Interviewer: We start with an 81-residue minibinder against the PhnB protein from Bacillaceae.

The target sequence is: MSVKIRPYLMMNGNGKEAVHYYEKTLGADVVEFITYGDMPDPPSEDLKGLVAHAKLNIGGAEIMLSDSPSTMPVQQGNQVTICISTTEVEKSKRFFDALQPEGQVKMPFQATSFSPGYGSLTDKFGVTFLIDTEVESIR

The starting design is: DNHPDDEIVPFPGFTHRGRFYVAYARVRPPSGASPNRRLARVHVRIKDRRGRVTFRTFAIIVPRDMSLWDIQDEVRRAATQ

Computed backbone of the complex, before any changes:
Amino acid sequence: MSVKIRPYLMMNGNGKEAVHYYEKTLGADVVEFITYGDMPDPPSEDLKGLVAHAKLNIGGAEIMLSDSPSTMPVQQGNQVTICISTTEVEKSKRFFDALQPEGQVKMPFQATSFSPGYGSLTDKFGVTFLIDTEVESIR
Amino acid sequence: DNHPDDEIVPFPGFTHRGRFYVAYARVRPPSGASPNRRLARVHVRIKDRRGRVTFRTFAIIVPRDMSLWDIQDEVRRAATQ
Repeated sequence: MSVKIRPYLMMNGNGKEAVHYYEKTLGADVVEFITYGDMPDPPSEDLKGLVAHAKLNIGGAEIMLSDSPSTMPVQQGNQVTICISTTEVEKSKRFFDALQPEGQVKMPFQATSFSPGYGSLTDKFGVTFLIDTEVESIR
Repeated sequence: DNHPDDEIVPFPGFTHRGRFYVAYARVRPPSGASPNRRLARVHVRIKDRRGRVTFRTFAIIVPRDMSLWDIQDEVRRAATQ
């Protein structure tokens, strides 16, 4: 296989906080974590903590992120959403509830005609998630 | 040497020929001695397919008004040479 797709999230200088947040909220495993302070010739103290590159594993899927400098501000769009699918309504609800503080709910977490638990939100870092519970059908 | 006014230019991590690159550049503001050019000191962490890590540091000269996109592109080209 010669093609992989991985989300690469650009953060606004809060990338270290975001990594820790996804560890707590989504049970992410930190596979790689490199700050500018870990690089040769580290920058000033206020920039050393910025994330040059991080890789997280969440349930077998990989997400990457890094900090954008203030000279390249991050702009939130509305065309891309990260879908997190689980097989248990209570797990999906825990993810949704854990990501909700300081965020914005787009669709409340609820049962639908196609899922026993489905909702969407933008979290405190500006990342939009769709939380879905997989079933073959709901009757 | 480090200059307090250097601009830090980051790069999203990228793959080239099976190696993964994490890079940033320190881009010095123009000076009276070199008003139309900027020194960019580049730092690269390279991870090969076996997980071995090496570091490279080198310098390039970029035009004063080169865009951030073009600086990033020039740095990626130089780092993979």

How does it sit?

Designer: Mostly with its strands against the target. Binder F20 and V22 meet target H53, while binder Y24, R26, H43 and F55 gather around the target's loop from M39 to P43. Binder R45 and K47 form salt bridges with target E32, and binder P10 rests on target P69 and M72. All structures and outcomes here are predicted rather than measured. Each candidate is built on and compared with the best design so far, the template.

Interviewer: What does the swap F11W do?

Designer: The ranking holds steady, and the template stays. Binder F11, in the first strand, only grazes target A52, and the larger tryptophan finds no lasting contact.

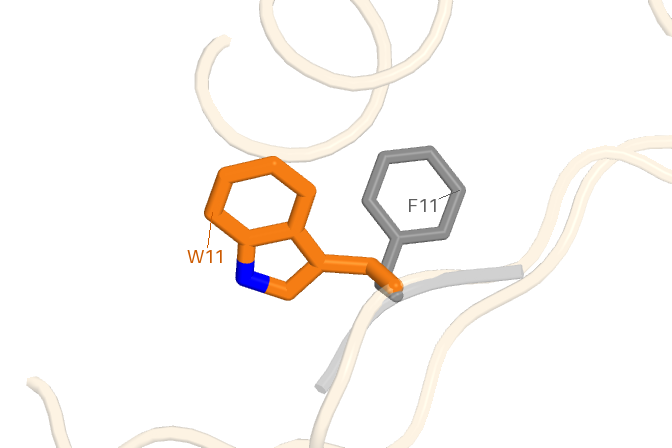
F11W, with the old side chain gray and the new orange; target residues, blue in close-ups, are too distant to be drawn here. In every panel, a dashed line is a polar contact in that particular model; the discussion ignores those that don't recur across predictions.

Interviewer: And P10T with R45K?

Designer: About level, so neither is kept. Threonine trades target M72 for Y36. In the fourth strand, lysine keeps target I34 but loses M39 and the E32 salt bridge. Binder R26 also loses its hydrogen bonds to the target backbone, so several polar contacts go at no evident net cost.

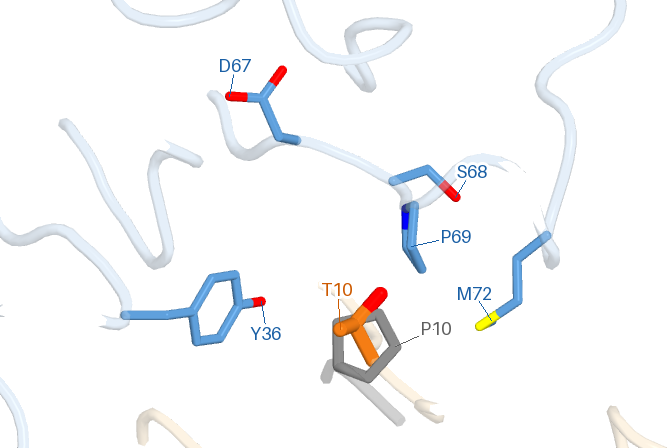
P10T beside target Y36, P69 and M72.

Interviewer: How about F20L and V22L, in the third strand?

Designer: That candidate ranks lower. The original pair covers target M39, A52 and H53. With both leucines, the binder cannot be placed reliably, so there are no new contacts to interpret and neither swap can be singled out.

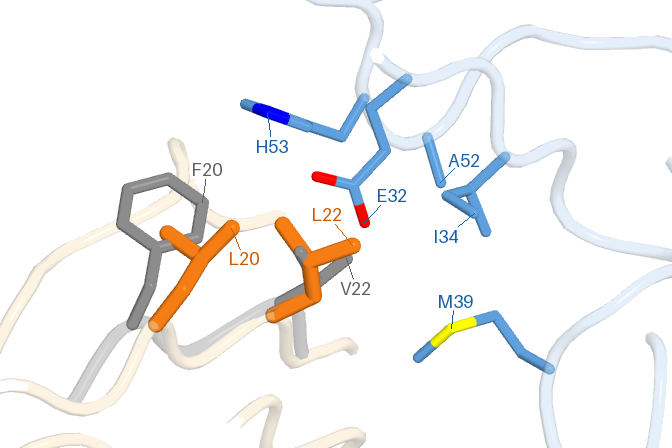
F20L and V22L with target E32, I34, M39, A52 and H53.

Interviewer: Further along that strand, Y24F?

Designer: No real change. Removing the hydroxyl removes a hydrogen bond to the backbone of target D41, but the ring still lies against target Y36 and M39. That suggests the ring matters more than the hydroxyl. The template keeps tyrosine.

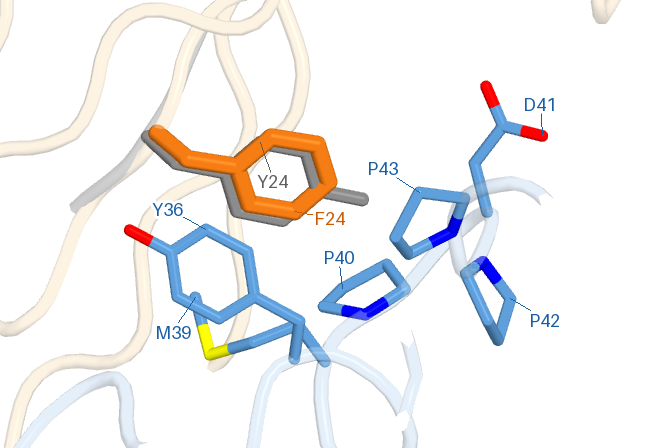
Y24F beside target Y36 and the loop from M39 to P43.

Interviewer: What if E7W accompanies Y24F?

Designer: It ties with the template, which stays. In the first strand, tryptophan settles against target T71, which glutamate only brushes, while binder F24 holds target M39 but not Y36. The extra contact brings no net benefit.

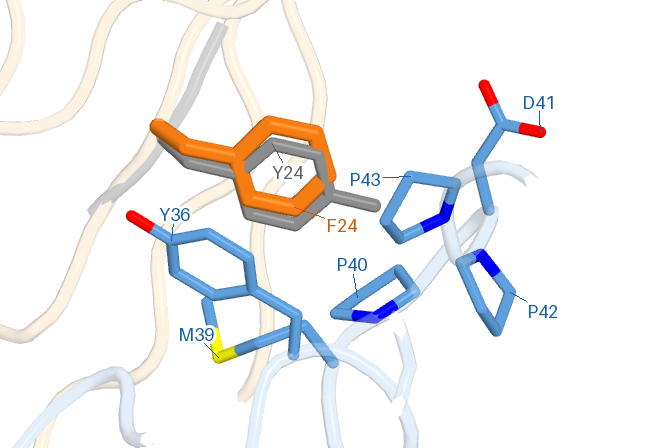
Y24F in the candidate carrying E7W, with target Y36, M39 and D41.

Interviewer: What about P10L alone?

Designer: This too ranks about the same and is set aside. Like threonine, leucine keeps target P69 and exchanges M72 for Y36, apparently shifting the contact more than extending it.

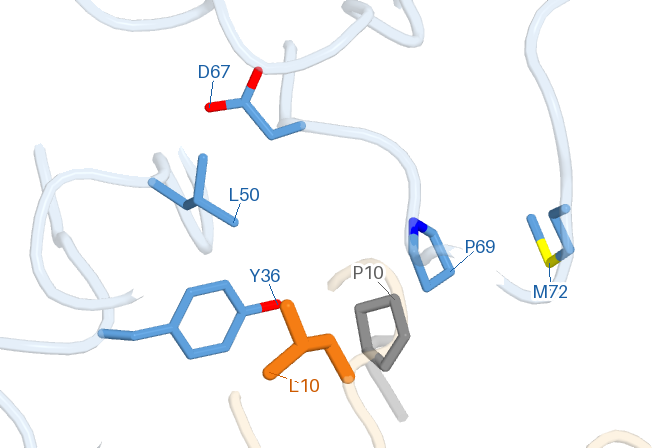
P10L among target Y36, L50, P69 and M72.

Interviewer: How does F11V with T15Y fare?

Designer: It ranks higher and becomes the template. In the second strand, binder T15 has no stable partner, whereas tyrosine reaches target R6 and M64, whose long side chains can lie against a ring. Valine makes no lasting contact, but its neighbours gain some: binder P10 meets target Y36, and binder P12 meets target M10. Tyrosine looks the likelier contributor, though the pair shares the result.

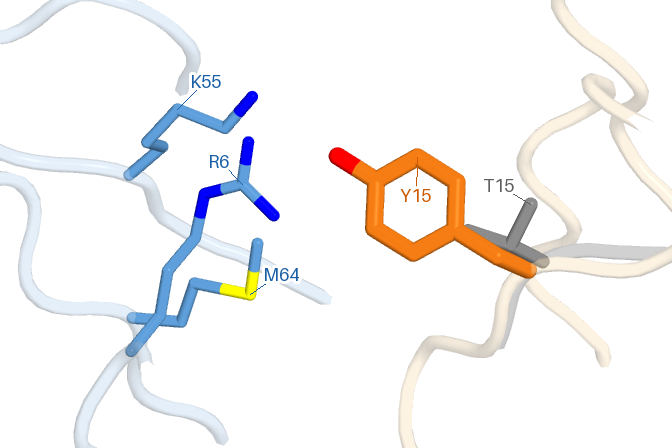
T15Y with target R6, K55 and M64.

Interviewer: From there, Y15N with H43I?

Designer: The rank hardly moves, so the template stands. Asparagine gives up the ring's packing and just skims target R6. In the fourth strand, isoleucine replaces histidine's hydrogen bond to target D41 with nonpolar contact on M39 and P40, and binder R41 gains a salt bridge to target D41. Gains and losses may cancel.

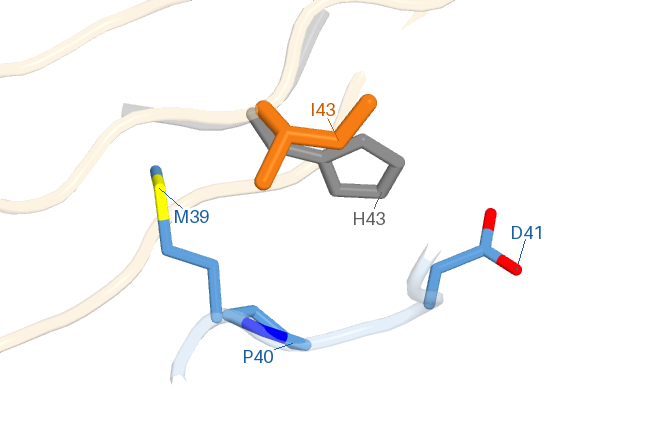
H43I next to target M39, P40 and D41.

Interviewer: And P10L on this template?

Designer: Another tie, and it is not kept. Leucine holds target Y36 but loses P69. Binder G13 gains a backbone hydrogen bond with target A52, while binder P12 leaves target Y8 and M10 for P69.

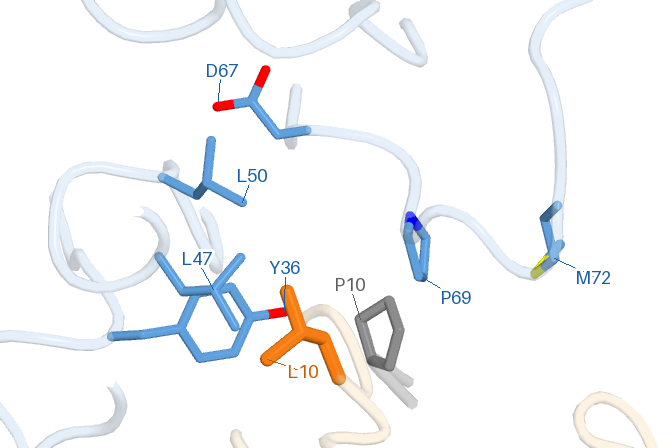
P10L with target Y36, L47, L50 and P69.

Interviewer: What happens with Y24S and R45Q?

Designer: Together they rank lower. Serine still touches target Y36 but loses M39 and the hydrogen bonds to the P40 and D41 backbone. Uncharged glutamine cannot form the salt bridge to target E32 and scarcely reaches I34 and M39. Since earlier candidates shed the hydroxyl or that bridge without falling, I suspect the lost packing.

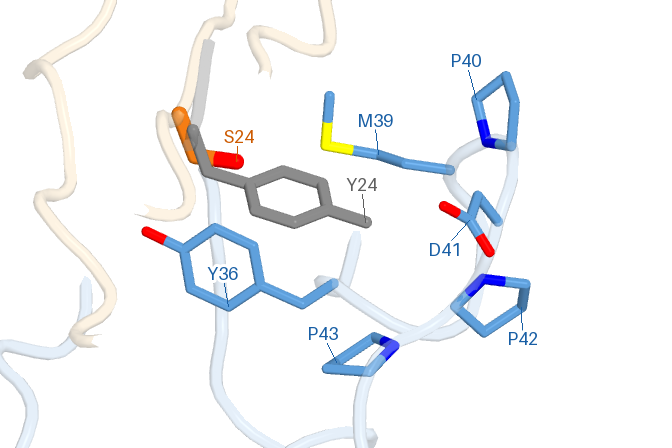
Y24S beside target Y36, M39, P40 and D41.

Interviewer: What about F20L by itself?

Designer: It ranks higher and is carried forward. Phenylalanine lies on target H53 and M64; leucine keeps H53 and meets E32 and I34. Binder Y15 leaves target R6, gaining contact with K55 and a hydrogen bond to H53, and binder G13 pairs with the backbone of target A52. The smaller side chain may let this region seat better. That casts suspicion on V22L in the earlier pair, although the template differs.

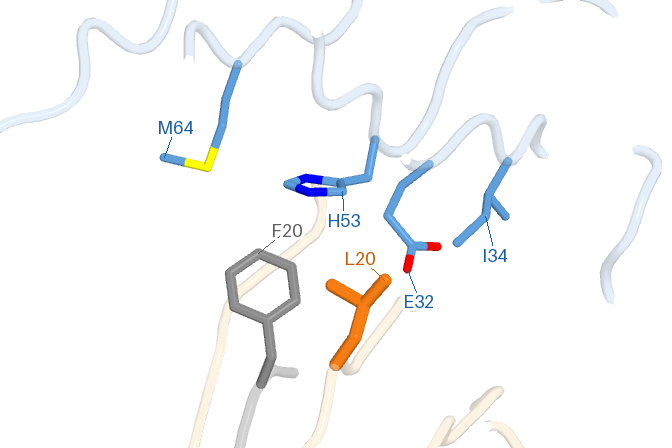
F20L among target E32, I34, H53 and M64.

Interviewer: And Y24K with V44W?

Designer: That one ranks far lower. Lysine loses target P43, yet keeps Y36, M39 and the backbone hydrogen bonds, and adds a salt bridge to D41. Binder position 44 only grazes target M39 either way. Further off, binder G13 and Y15 lose their hydrogen bonds to target A52 and H53. A bulky tryptophan or a charge in the ring's place might disturb the fit, but the local contacts don't explain so large a fall.

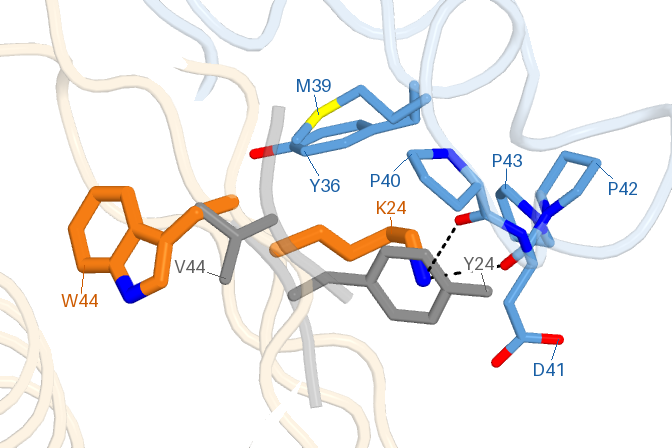
Y24K and V44W with target Y36 and the loop from M39 to P43.

Interviewer: How does Y15A compare?

Designer: It ranks lower. Tyrosine both lies against and hydrogen-bonds to target H53 and K55, and alanine reaches neither. This single swap supports a real role for binder Y15. The earlier tie with asparagine may reflect compensation by H43I, or a template in which tyrosine has different partners.

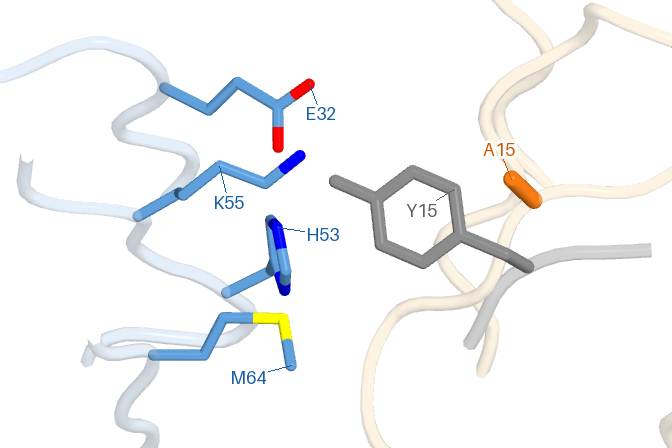
Y15A near target E32, H53, K55 and M64.

Interviewer: What does P10L do with binder L20 in place?

Designer: Now it ranks higher and joins the template. Leucine keeps both of proline's partners, target Y36 and P69, and adds L47, a natural match for a hydrophobic side chain. In its earlier ties it trades or loses a partner, so its value seems to depend on how the rest of the binder sits.

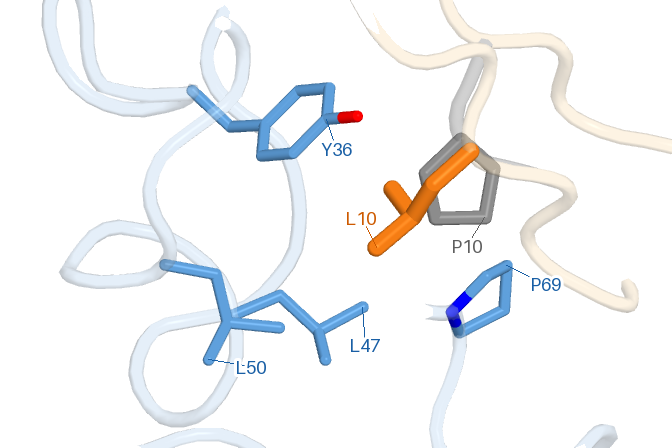
P10L amid target Y36, L47, L50 and P69.

Interviewer: And V44I, in the fourth strand?

Designer: Essentially unchanged, so valine stays. Either residue only skims target M39, leaving the added carbon little to do at the interface.

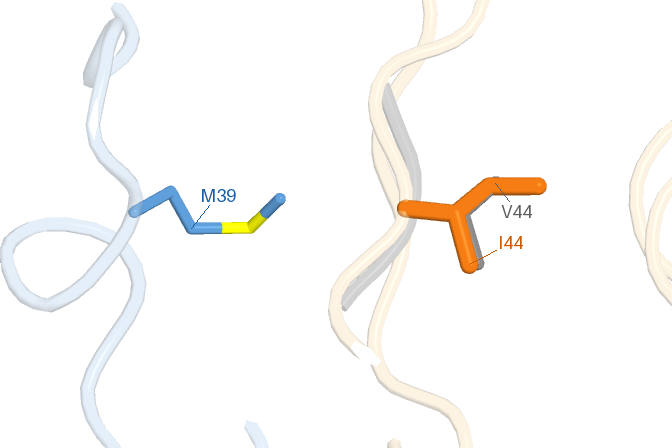
V44I with target M39.

Interviewer: What about Y24F together with H43D?

Designer: The pair ranks higher, and both are kept. Phenylalanine gives up the hydrogen bond to target D41 but adds Y36 to its contacts with M39, P42 and P43. Aspartate drops histidine's contact with target D41, which gains a salt bridge from binder R41 and a backbone hydrogen bond from binder R26. The backbone of binder V11 also bonds to target Y36. Y24F alone is neutral on an earlier template, so the gain could come from H43D, the combination or the new surroundings.

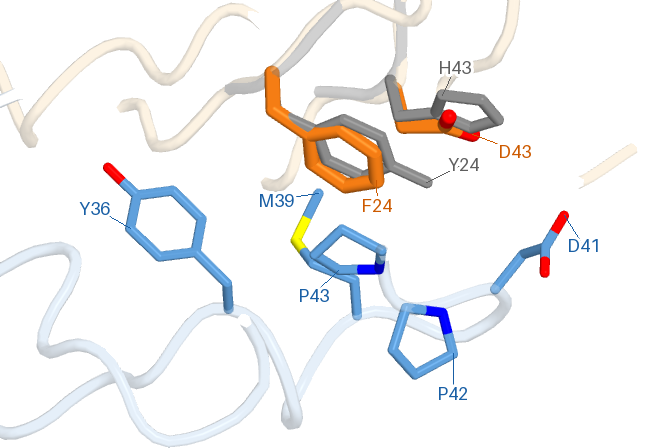
Y24F and H43D with target Y36, M39, D41, P42 and P43.

Interviewer: How do R26N and F55V fare?

Designer: They rank lower. Arginine holds the target loop through a salt bridge to D41 and hydrogen bonds to the D41 and P42 backbone; the shorter, neutral asparagine loses them all. Binder D43 also ends up near target D41, where like charges may repel. In the fifth strand, valine still touches target P40, so R26N is the likelier cause, though it is not isolated.

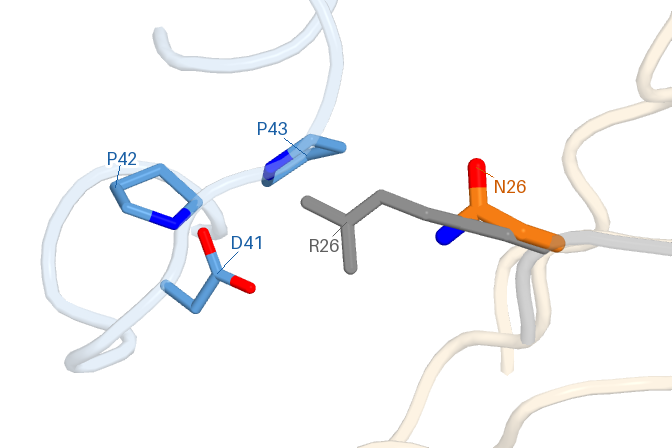
R26N beside target D41, P42 and P43.

Interviewer: And L68P, in the binder's helix?

Designer: It comes out even and is not adopted. Leucine brushes target T71, proline brushes M72, and binder V11 loses its hydrogen bond to target Y36. Proline can strain a helix, but no clear penalty appears here.

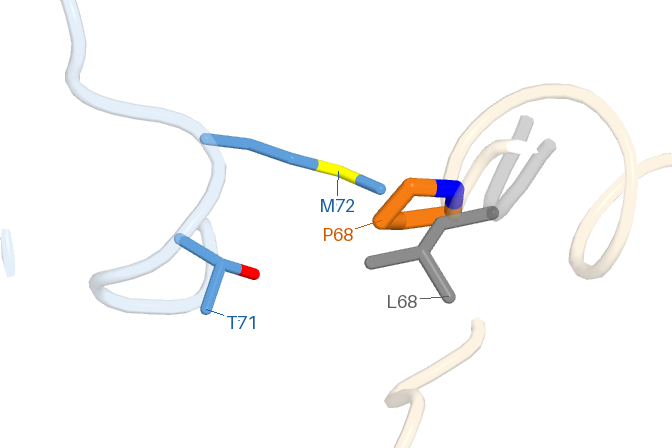
L68P near target T71 and M72.

Interviewer: Which design is best overall?

Designer: The one carrying P10L, F11V, T15Y, F20L, Y24F and H43D. It ranks far higher than the start, and its interface is predicted with confidence.

Its sequence is: DNHPDDEIVLVPGFYHRGRLYVAFARVRPPSGASPNRRLARVDVRIKDRRGRVTFRTFAIIVPRDMSLWDIQDEVRRAATQ

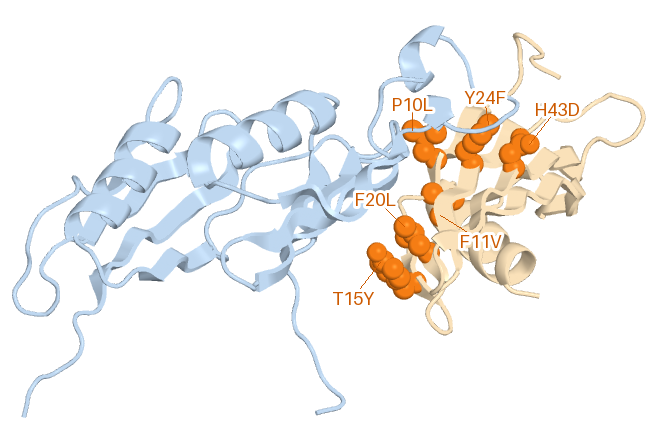
The whole final complex, with the target pale blue, the binder pale orange and side chains that differ from the start as orange spheres.

Interviewer: So what does this target want from a binder?

Designer: Against the target's strands, the predictions favor tyrosine at binder position 15, reaching target H53 and K55, and leucine at binder 20, against target E32, I34 and H53. Nearby, binder V22 fits against target I34, Y36 and A52, binder G13 bonds through its backbone to target Y8 and A52, and binder K47 pairs with target E32.

Around target Y36 and the following loop, they favor hydrophobic packing: leucine at binder 10, once L20 is present, and an aromatic ring at binder 24, with the hydroxyl optional. They also favor positive charge facing target D41, supplied by binder R26 and R41.

They argue against trimming binder Y15 to alanine and, less certainly because those swaps come in pairs, against enlarging binder V22, replacing the ring at 24 with serine or lysine, shortening R26 or putting tryptophan at 44. Extra bulk at binder 7 or 11 shows no benefit. Finally, a swap that ties on one template can rank higher on another.